# Substitutions in a minibinder against a phage P1-related protein

The target was a phage P1-related protein from Bacillota.

Target sequence: MQNNCWLPCLEQFNDYAGDWGKYEAVLYEIFKRDFIDTKPNFEDKQVNIRRQPMVNDKEEAFIHITHQDYNKDGERLPDMRRCERIRWVRSFIEKYNCDSSQCSDCDGVKVWEEDKQPKWGGNRIHLLLEEERFMVVIERKNTYFQLVTAFYFEQDHSLRKKIRHYKNSATVIR

Starting binder: QLTARYLKYLIEYELEQESSVNVVKNFLKRALSNPGVKFSKKTVKKIQKGIKTGKSVEELKELLKELLEELEEEDDDDDDD

The two are predicted to dock like this:
Amino acid sequence: MQNNCWLPCLEQFNDYAGDWGKYEAVLYEIFKRDFIDTKPNFEDKQVNIRRQPMVNDKEEAFIHITHQDYNKDGERLPDMRRCERIRWVRSFIEKYNCDSSQCSDCDGVKVWEEDKQPKWGGNRIHLLLEEERFMVVIERKNTYFQLVTAFYFEQDHSLRKKIRHYKNSATVIR
Amino acid sequence: QLTARYLKYLIEYELEQESSVNVVKNFLKRALSNPGVKFSKKTVKKIQKGIKTGKSVEELKELLKELLEELEEEDDDDDDD
């Protein structure tokens, strides 16, 4: 398993003595620091979050990067792989131009833009670190980008599908 | 306050982790005190005794499985379609 030099440490649930409420509160403080109190840039434009609607007193963007999709009962359960990687979301946006030639098995962050699909509000930039199975998605607006979500790919076929999208994309940034 | 499905997910996650005795004990205590789920008196007493006497992660994880089994029995009636 190769080691990526700029990746932040994981935020581990077990460091909070199994207390989900405390863990989620810490995740939210990190989210606020990274996207509300300060904001990253991509292509010299600010990356924002949508402040409304709120879900359980937190922005929906926070829920997207910490929870699974809605299940059939209308509930979003946590995604612990996303929760652990809460610090990675901002880092991917800021550090994707890292010099991967110094890493033995890392090809760097793959970055490409996909044209708007019917359910999207604009084109979407995907930032994928294949070796770590993690992807950040931001959406292009007229003068800024908006954080959409982040994924950890548990299943190989899902990761391979995204690699095919990258390879077939007409708008590869990196 | 956690729902039964939320607590079930966290128990399943914790069963897969390499956790210390203290982490598992604290998780068990929090699961029992969660107002969103009520376990039977028999289960509560069994888990509380196991928290006090348990000396290994394996023993304590068996208690997590007991909670999981009770959560699965309560979930089967209406929510699986």

Every structure, and every gain, loss or tie described here, was a computational estimate rather than a measurement.

## Helix 2 and the target loop around Ala17

Round 1 changed binder arginine 30 to asparagine. The arginine had hydrogen-bonded to the backbone of target Ala17 and formed a salt bridge with Asp19. With asparagine in place, the binder was predicted to far outbind the starting design. Asn30 only grazed target Ala17, Gly18 and Asp19, while binder Val23 gained contact with Ala17. A shorter side chain may have let the helix settle better. The variant became the parent sequence.

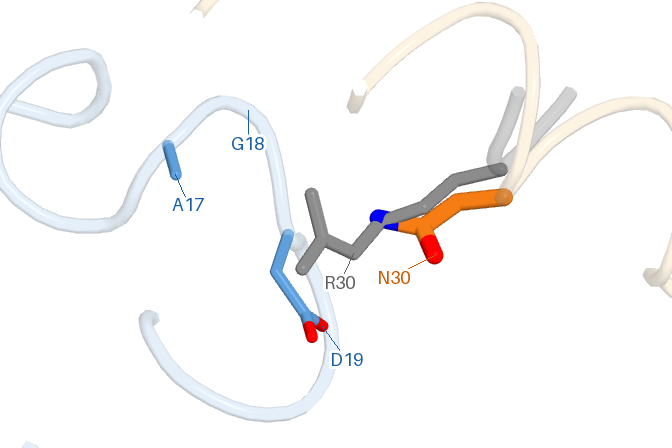
Arginine 30 to asparagine near target Ala17, Gly18 and Asp19, with the old side chain gray, the new one orange and target residues blue. In every panel, a dashed line is a polar contact in that particular model; only those that persist from model to model count as bonds in the text.

Round 2 changed valine 23 to alanine and asparagine 26 to histidine. The valine had rested against target Asn14 and Ala17, and the asparagine had hydrogen-bonded to the Ala17 backbone. All told, the variant was predicted to bind far more weakly than the parent. No reliable binding arrangement emerged, and neither substitution could be blamed individually.

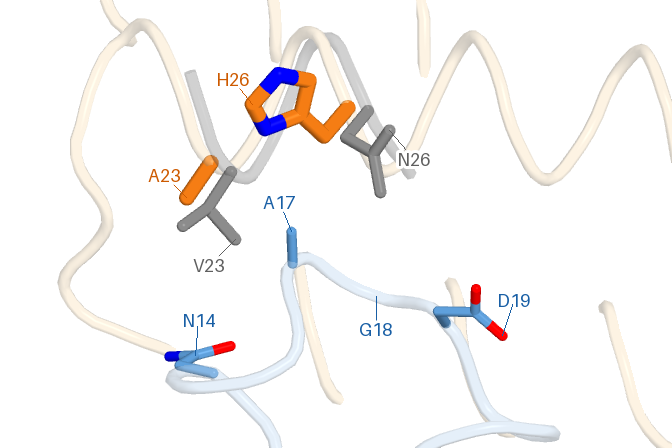
Valine 23 to alanine and asparagine 26 to histidine, with target Asn14, Ala17, Gly18 and Asp19.

## Helix 1 and the N-terminal loop

Round 3 changed arginine 5, which formed a salt bridge with target Asp73, to lysine. Predicted affinity increased relative to the parent. Lysine kept the same salt bridge, so the contacts did not explain the gain. The substitution was carried forward.

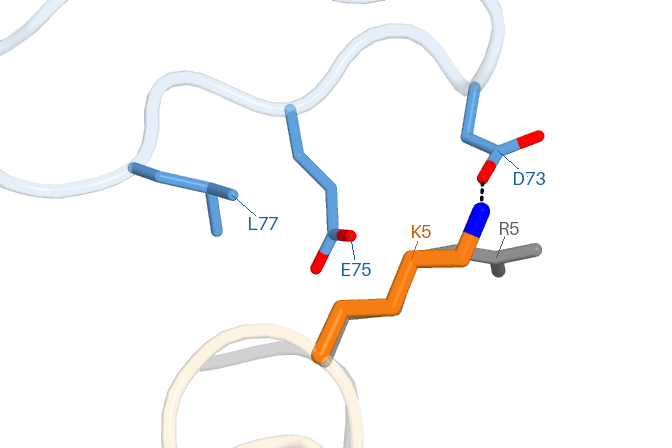
Arginine 5 to lysine, with target Asp73, Glu75 and Leu77.

Round 4 changed tyrosine 13 to histidine. The tyrosine had lain against target Phe13 and Met80 and hydrogen-bonded to Glu84. Against the parent, the variant lost heavily on predicted affinity. His13 retained only Met80, although binder Gln17 picked up target Asn14. The smaller ring probably could not both cover the hydrophobic surface and reach the carboxylate.

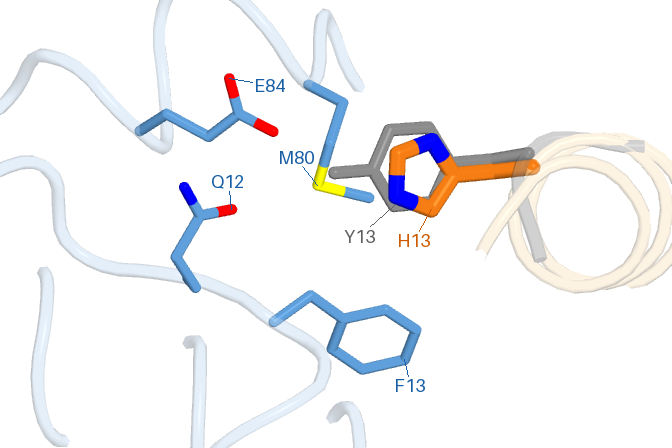
Tyrosine 13 to histidine, with target Gln12, Phe13, Met80 and Glu84.

Round 5 changed leucine 10, which sat against target Trp20, to alanine. With alanine in place, the modelled binder appeared to underperform the parent by a wide margin. Its placement became uncertain, plausibly because a methyl group left a gap beside the tryptophan.

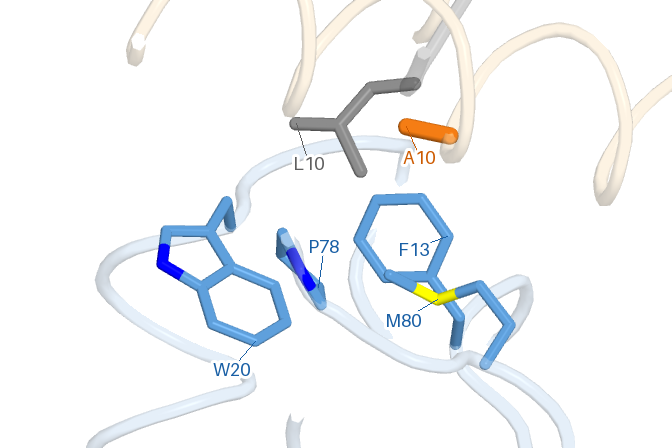
Leucine 10 to alanine, with target Phe13, Trp20, Pro78 and Met80.

Round 6 changed threonine 3, a hydrogen-bond partner of target Glu75, to lysine. Overall, the variant was predicted to bind more weakly than the parent. Despite its complementary charge, Lys3 hardly met Glu75. A short hydroxyl side chain seemed better placed than a long, flexible amine.

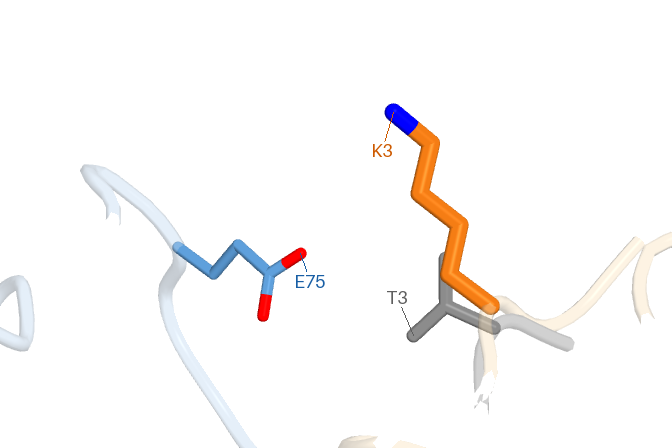
Threonine 3 to lysine, with target Glu75.

Round 7 changed leucine 10, the neighbor of target Trp20, to phenylalanine. Computed affinity fell sharply from that of the parent. The ring reached target Phe13, Trp20, Pro78 and Met80, and binder Tyr6 and Asn30 gained hydrogen bonds to the target backbone. However, the hydrogen bonds from Thr3 to target Glu75 and from Tyr6 to target Trp20 disappeared, as did Phe27's contact with target Phe13. The extra bulk probably displaced its neighbors.

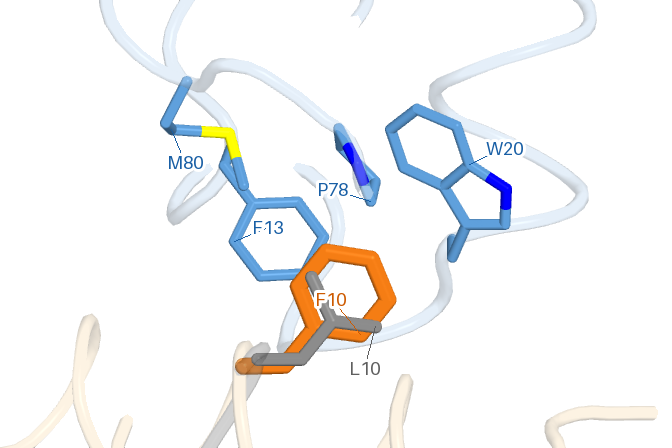
Leucine 10 to phenylalanine, with target Phe13, Trp20, Pro78 and Met80.

## Around target Asn14 and Arg81

Round 8 changed glutamine 17, which only brushed target Asn14, to tyrosine. The variant tied with the parent on predicted affinity and was not kept. Tyr17 leaned on target Arg81 and hydrogen-bonded to it, binder Glu14 met target Phe13, and the binder's Glu18 backbone bonded to target Asn14. These additions may have been too exposed to water to count.

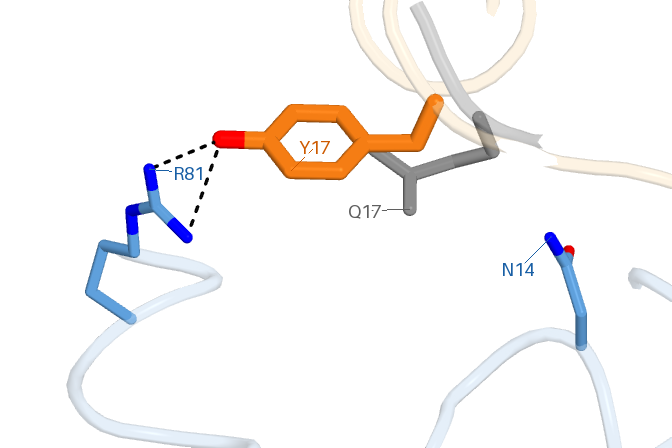
Glutamine 17 to tyrosine, with target Asn14 and Arg81.

Round 9 changed serine 19, which hydrogen-bonded to target Asn14, to alanine. With alanine in place, the binder was expected to outbind the parent. Ala19 made little contact with Asn14, and binder Asn26 stopped resting on target Ala17, but binder Glu14 now hydrogen-bonded to Asn14. The glutamate may have been the better partner for that amide. Ala19 joined the parent sequence.

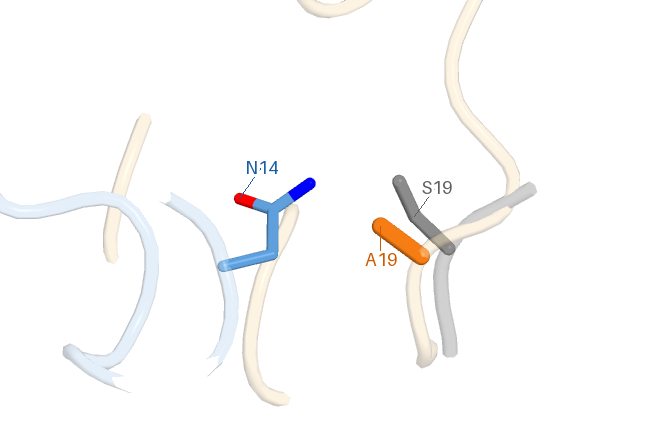
Serine 19 to alanine, with target Asn14.

Round 10 changed glutamate 14, the new partner of target Asn14, to histidine. In sum, the variant was predicted to bind much more weakly than the parent. His14 gave up the hydrogen bond and lay against target Phe13, which binder Phe27 no longer touched. The ring may have cost a polar link while also crowding an aromatic contact.

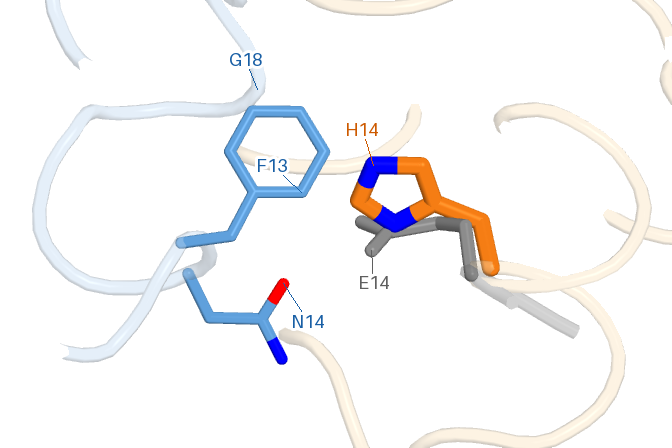
Glutamate 14 to histidine, with target Phe13, Asn14 and Gly18.

Round 11 changed glutamine 17, still at the fringe of target Asn14, to glutamate. Predicted affinity stayed at the parent's level, and glutamine was retained. Glu17 formed a salt bridge with target Arg81 but also approached target Glu84. Attraction and repulsion may have cancelled, though the tie with tyrosine suggested that this position simply mattered little.

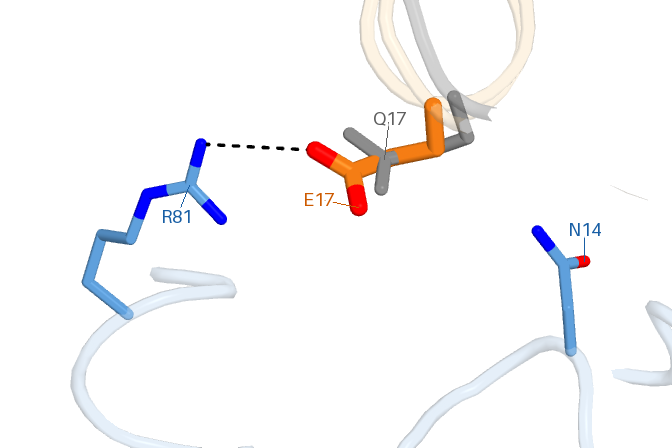
Glutamine 17 to glutamate, with target Asn14 and Arg81.

## The hydrophobic surface around target Trp20

Round 12 changed leucine 10, in contact with target Trp20, to isoleucine. Against the parent, the variant lost on predicted affinity. Ile10 touched target Phe13 and Trp20, but binder Tyr6 lost its hydrogen bond to Trp20. Since the two isomers are the same size, shape was the likely cause.

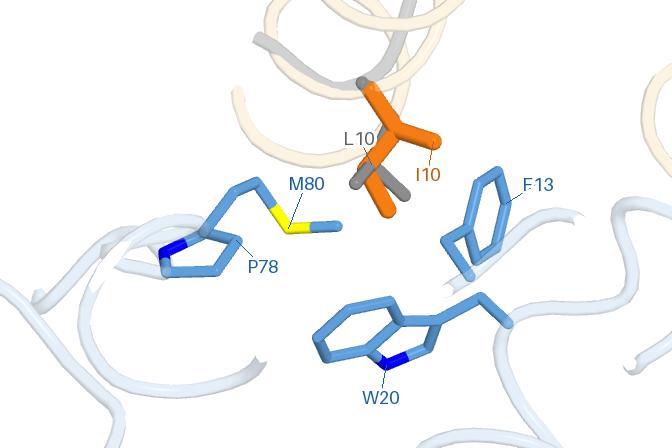
Leucine 10 to isoleucine, with target Phe13, Trp20, Pro78 and Met80.

Round 13 changed leucine 10 to arginine and valine 23 to phenylalanine. The leucine had contacted target Trp20, and the valine target Asn14 and Ala17. With both substitutions, the modelled binder appeared to fall far short of the parent. It found no dependable position on the target. A charge in a hydrophobic site or a ring in a tight space could each have been responsible.

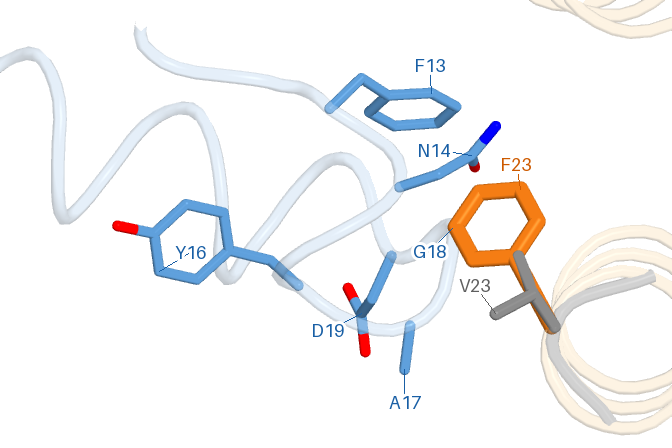
Valine 23 to phenylalanine, with the variant laid onto the earlier design's pose beside target Phe13, Asn14, Tyr16, Ala17, Gly18 and Asp19.

Round 14 changed leucine 10, beside target Trp20, to valine. This variant was predicted to bind far more weakly than the parent. As with alanine, the complex could not be modelled with confidence. Taken with phenylalanine and isoleucine, this suggested that the site needed both leucine's reach and its branching pattern.

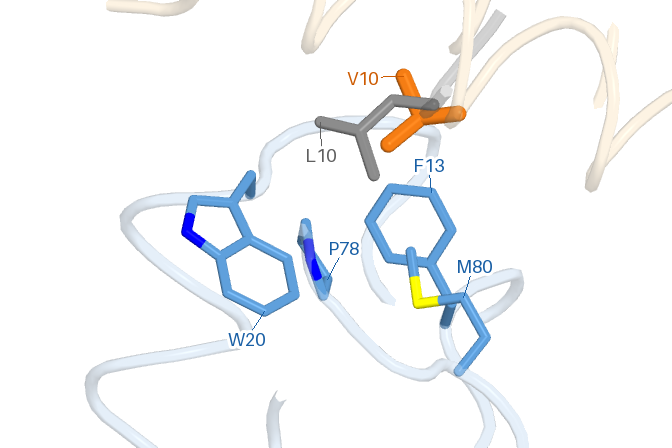
Leucine 10 to valine, with target Phe13, Trp20, Pro78 and Met80.

## The target loop from Asp73 to Pro78, and a binder loop off the interface

Round 15 changed threonine 3 to serine and tyrosine 9 to valine. The threonine had touched and hydrogen-bonded to target Glu75, while the tyrosine had lain across target Pro78 and Met80 and bonded to their backbone. Computed affinity rose above the parent's. Ser3 kept the Glu75 bond, and Val9 nestled against target Leu77 and Pro78. Binder Lys5, Leu10 and Tyr13 gained close contact with target Leu77, Met80 and Glu84, respectively. Helix 1 may have seated more snugly, but neither substitution was tried alone. Both were carried forward.

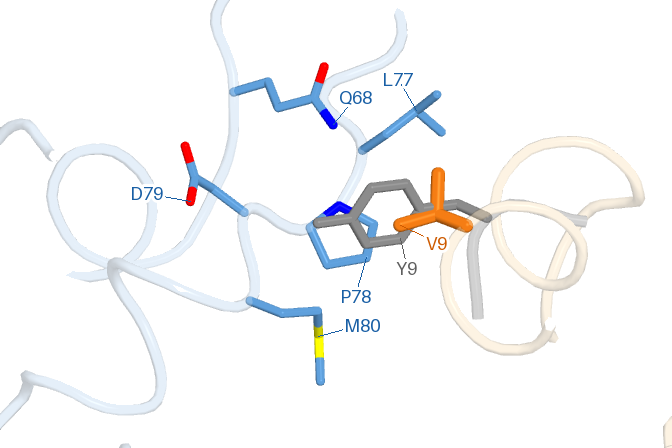
Tyrosine 9 to valine, with target Gln68, Leu77, Pro78, Asp79 and Met80.

Round 16 changed lysine 38, a loop residue with no lasting target contact, to threonine. The variant drew level with the parent on predicted affinity. Thr38 also stayed clear of the target, which probably explained the tie, and lysine was retained.

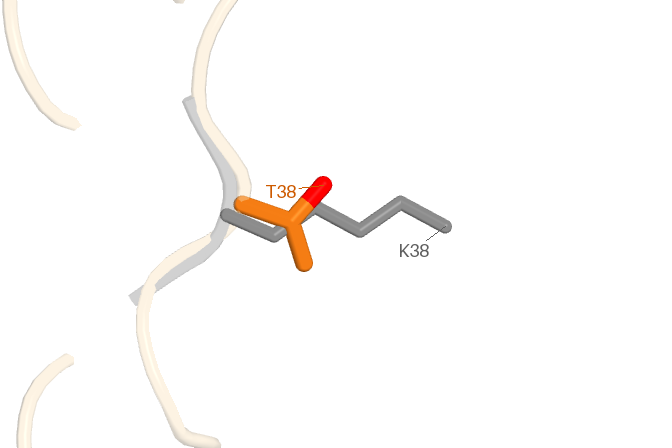
Lysine 38 to threonine, with no target residue close enough to be drawn.

Round 17 changed lysine 5 back to arginine. The lysine had paired with target Asp73 and rested on Leu77. With arginine restored, the binder was predicted to match the parent. Arginine made the same contacts, so lysine's earlier advantage may have depended on the surrounding sequence. Lys5 stayed.

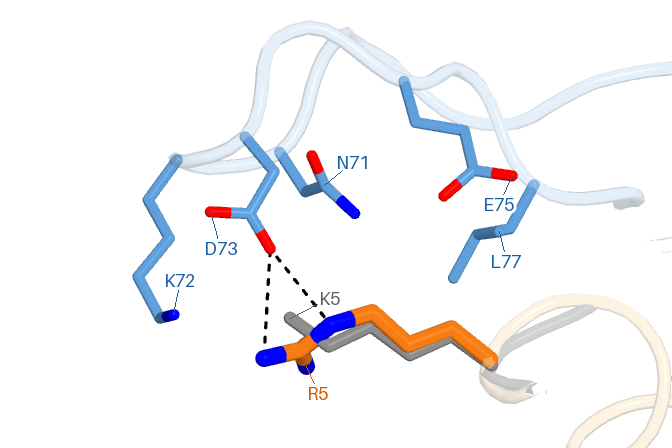
Lysine 5 to arginine, with target Asn71, Lys72, Asp73, Glu75 and Leu77.

## What the target wants from a binder

The best design came from round 15 and carried Ser3, Lys5, Val9, Ala19 and Asn30. Its interface was modelled with confidence, and it was predicted to bind far better than the starting design.

Final binder: QLSAKYLKVLIEYELEQEASVNVVKNFLKNALSNPGVKFSKKTVKKIQKGIKTGKSVEELKELLKELLEELEEEDDDDDDD

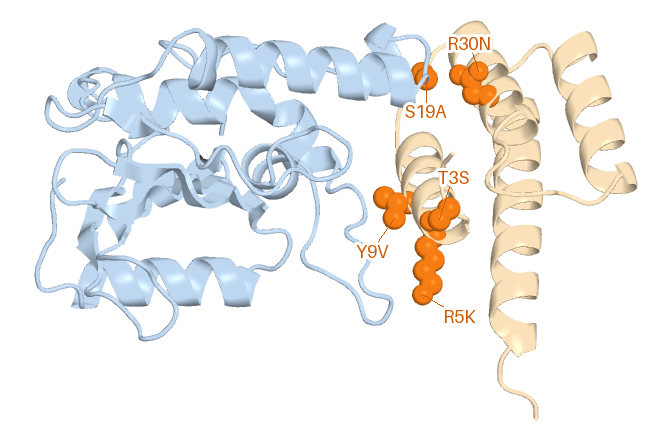
The whole final complex, with the target pale blue, the binder pale orange and side chains that differ from the start as orange spheres.

The predictions favored a closely fitted hydrophobic center, with binder Leu10 against target Trp20 and Met80, and binder Tyr13 spanning target Phe13, Met80 and Glu84. Binder Leu2 and Tyr6 also covered target Trp20, Tyr6 hydrogen-bonded to it and to His67, and binder Phe27 met target Phe13 and Gly18, though these three binder residues were never varied.

Around that center, the predictions favored a small hydroxyl at binder position 3 for target Glu75, a positive charge at 5 for Asp73, and glutamate at 14 for Asn14. Compact residues suited binder positions 19 and 30, as did valine at 9 in combination with Ser3. Binder Val23 and Asn26 appeared worth keeping beside target Ala17, although they were changed only in paired substitutions. Positions 17 and 38 were indifferent to the changes tried.

The substitutions to avoid, by these estimates, were smaller, bulkier or differently branched residues at binder position 10, histidine at 13 or 14, and lysine at 3. Added contacts alone did not raise predicted affinity, and the fit of neighboring side chains seemed to matter more.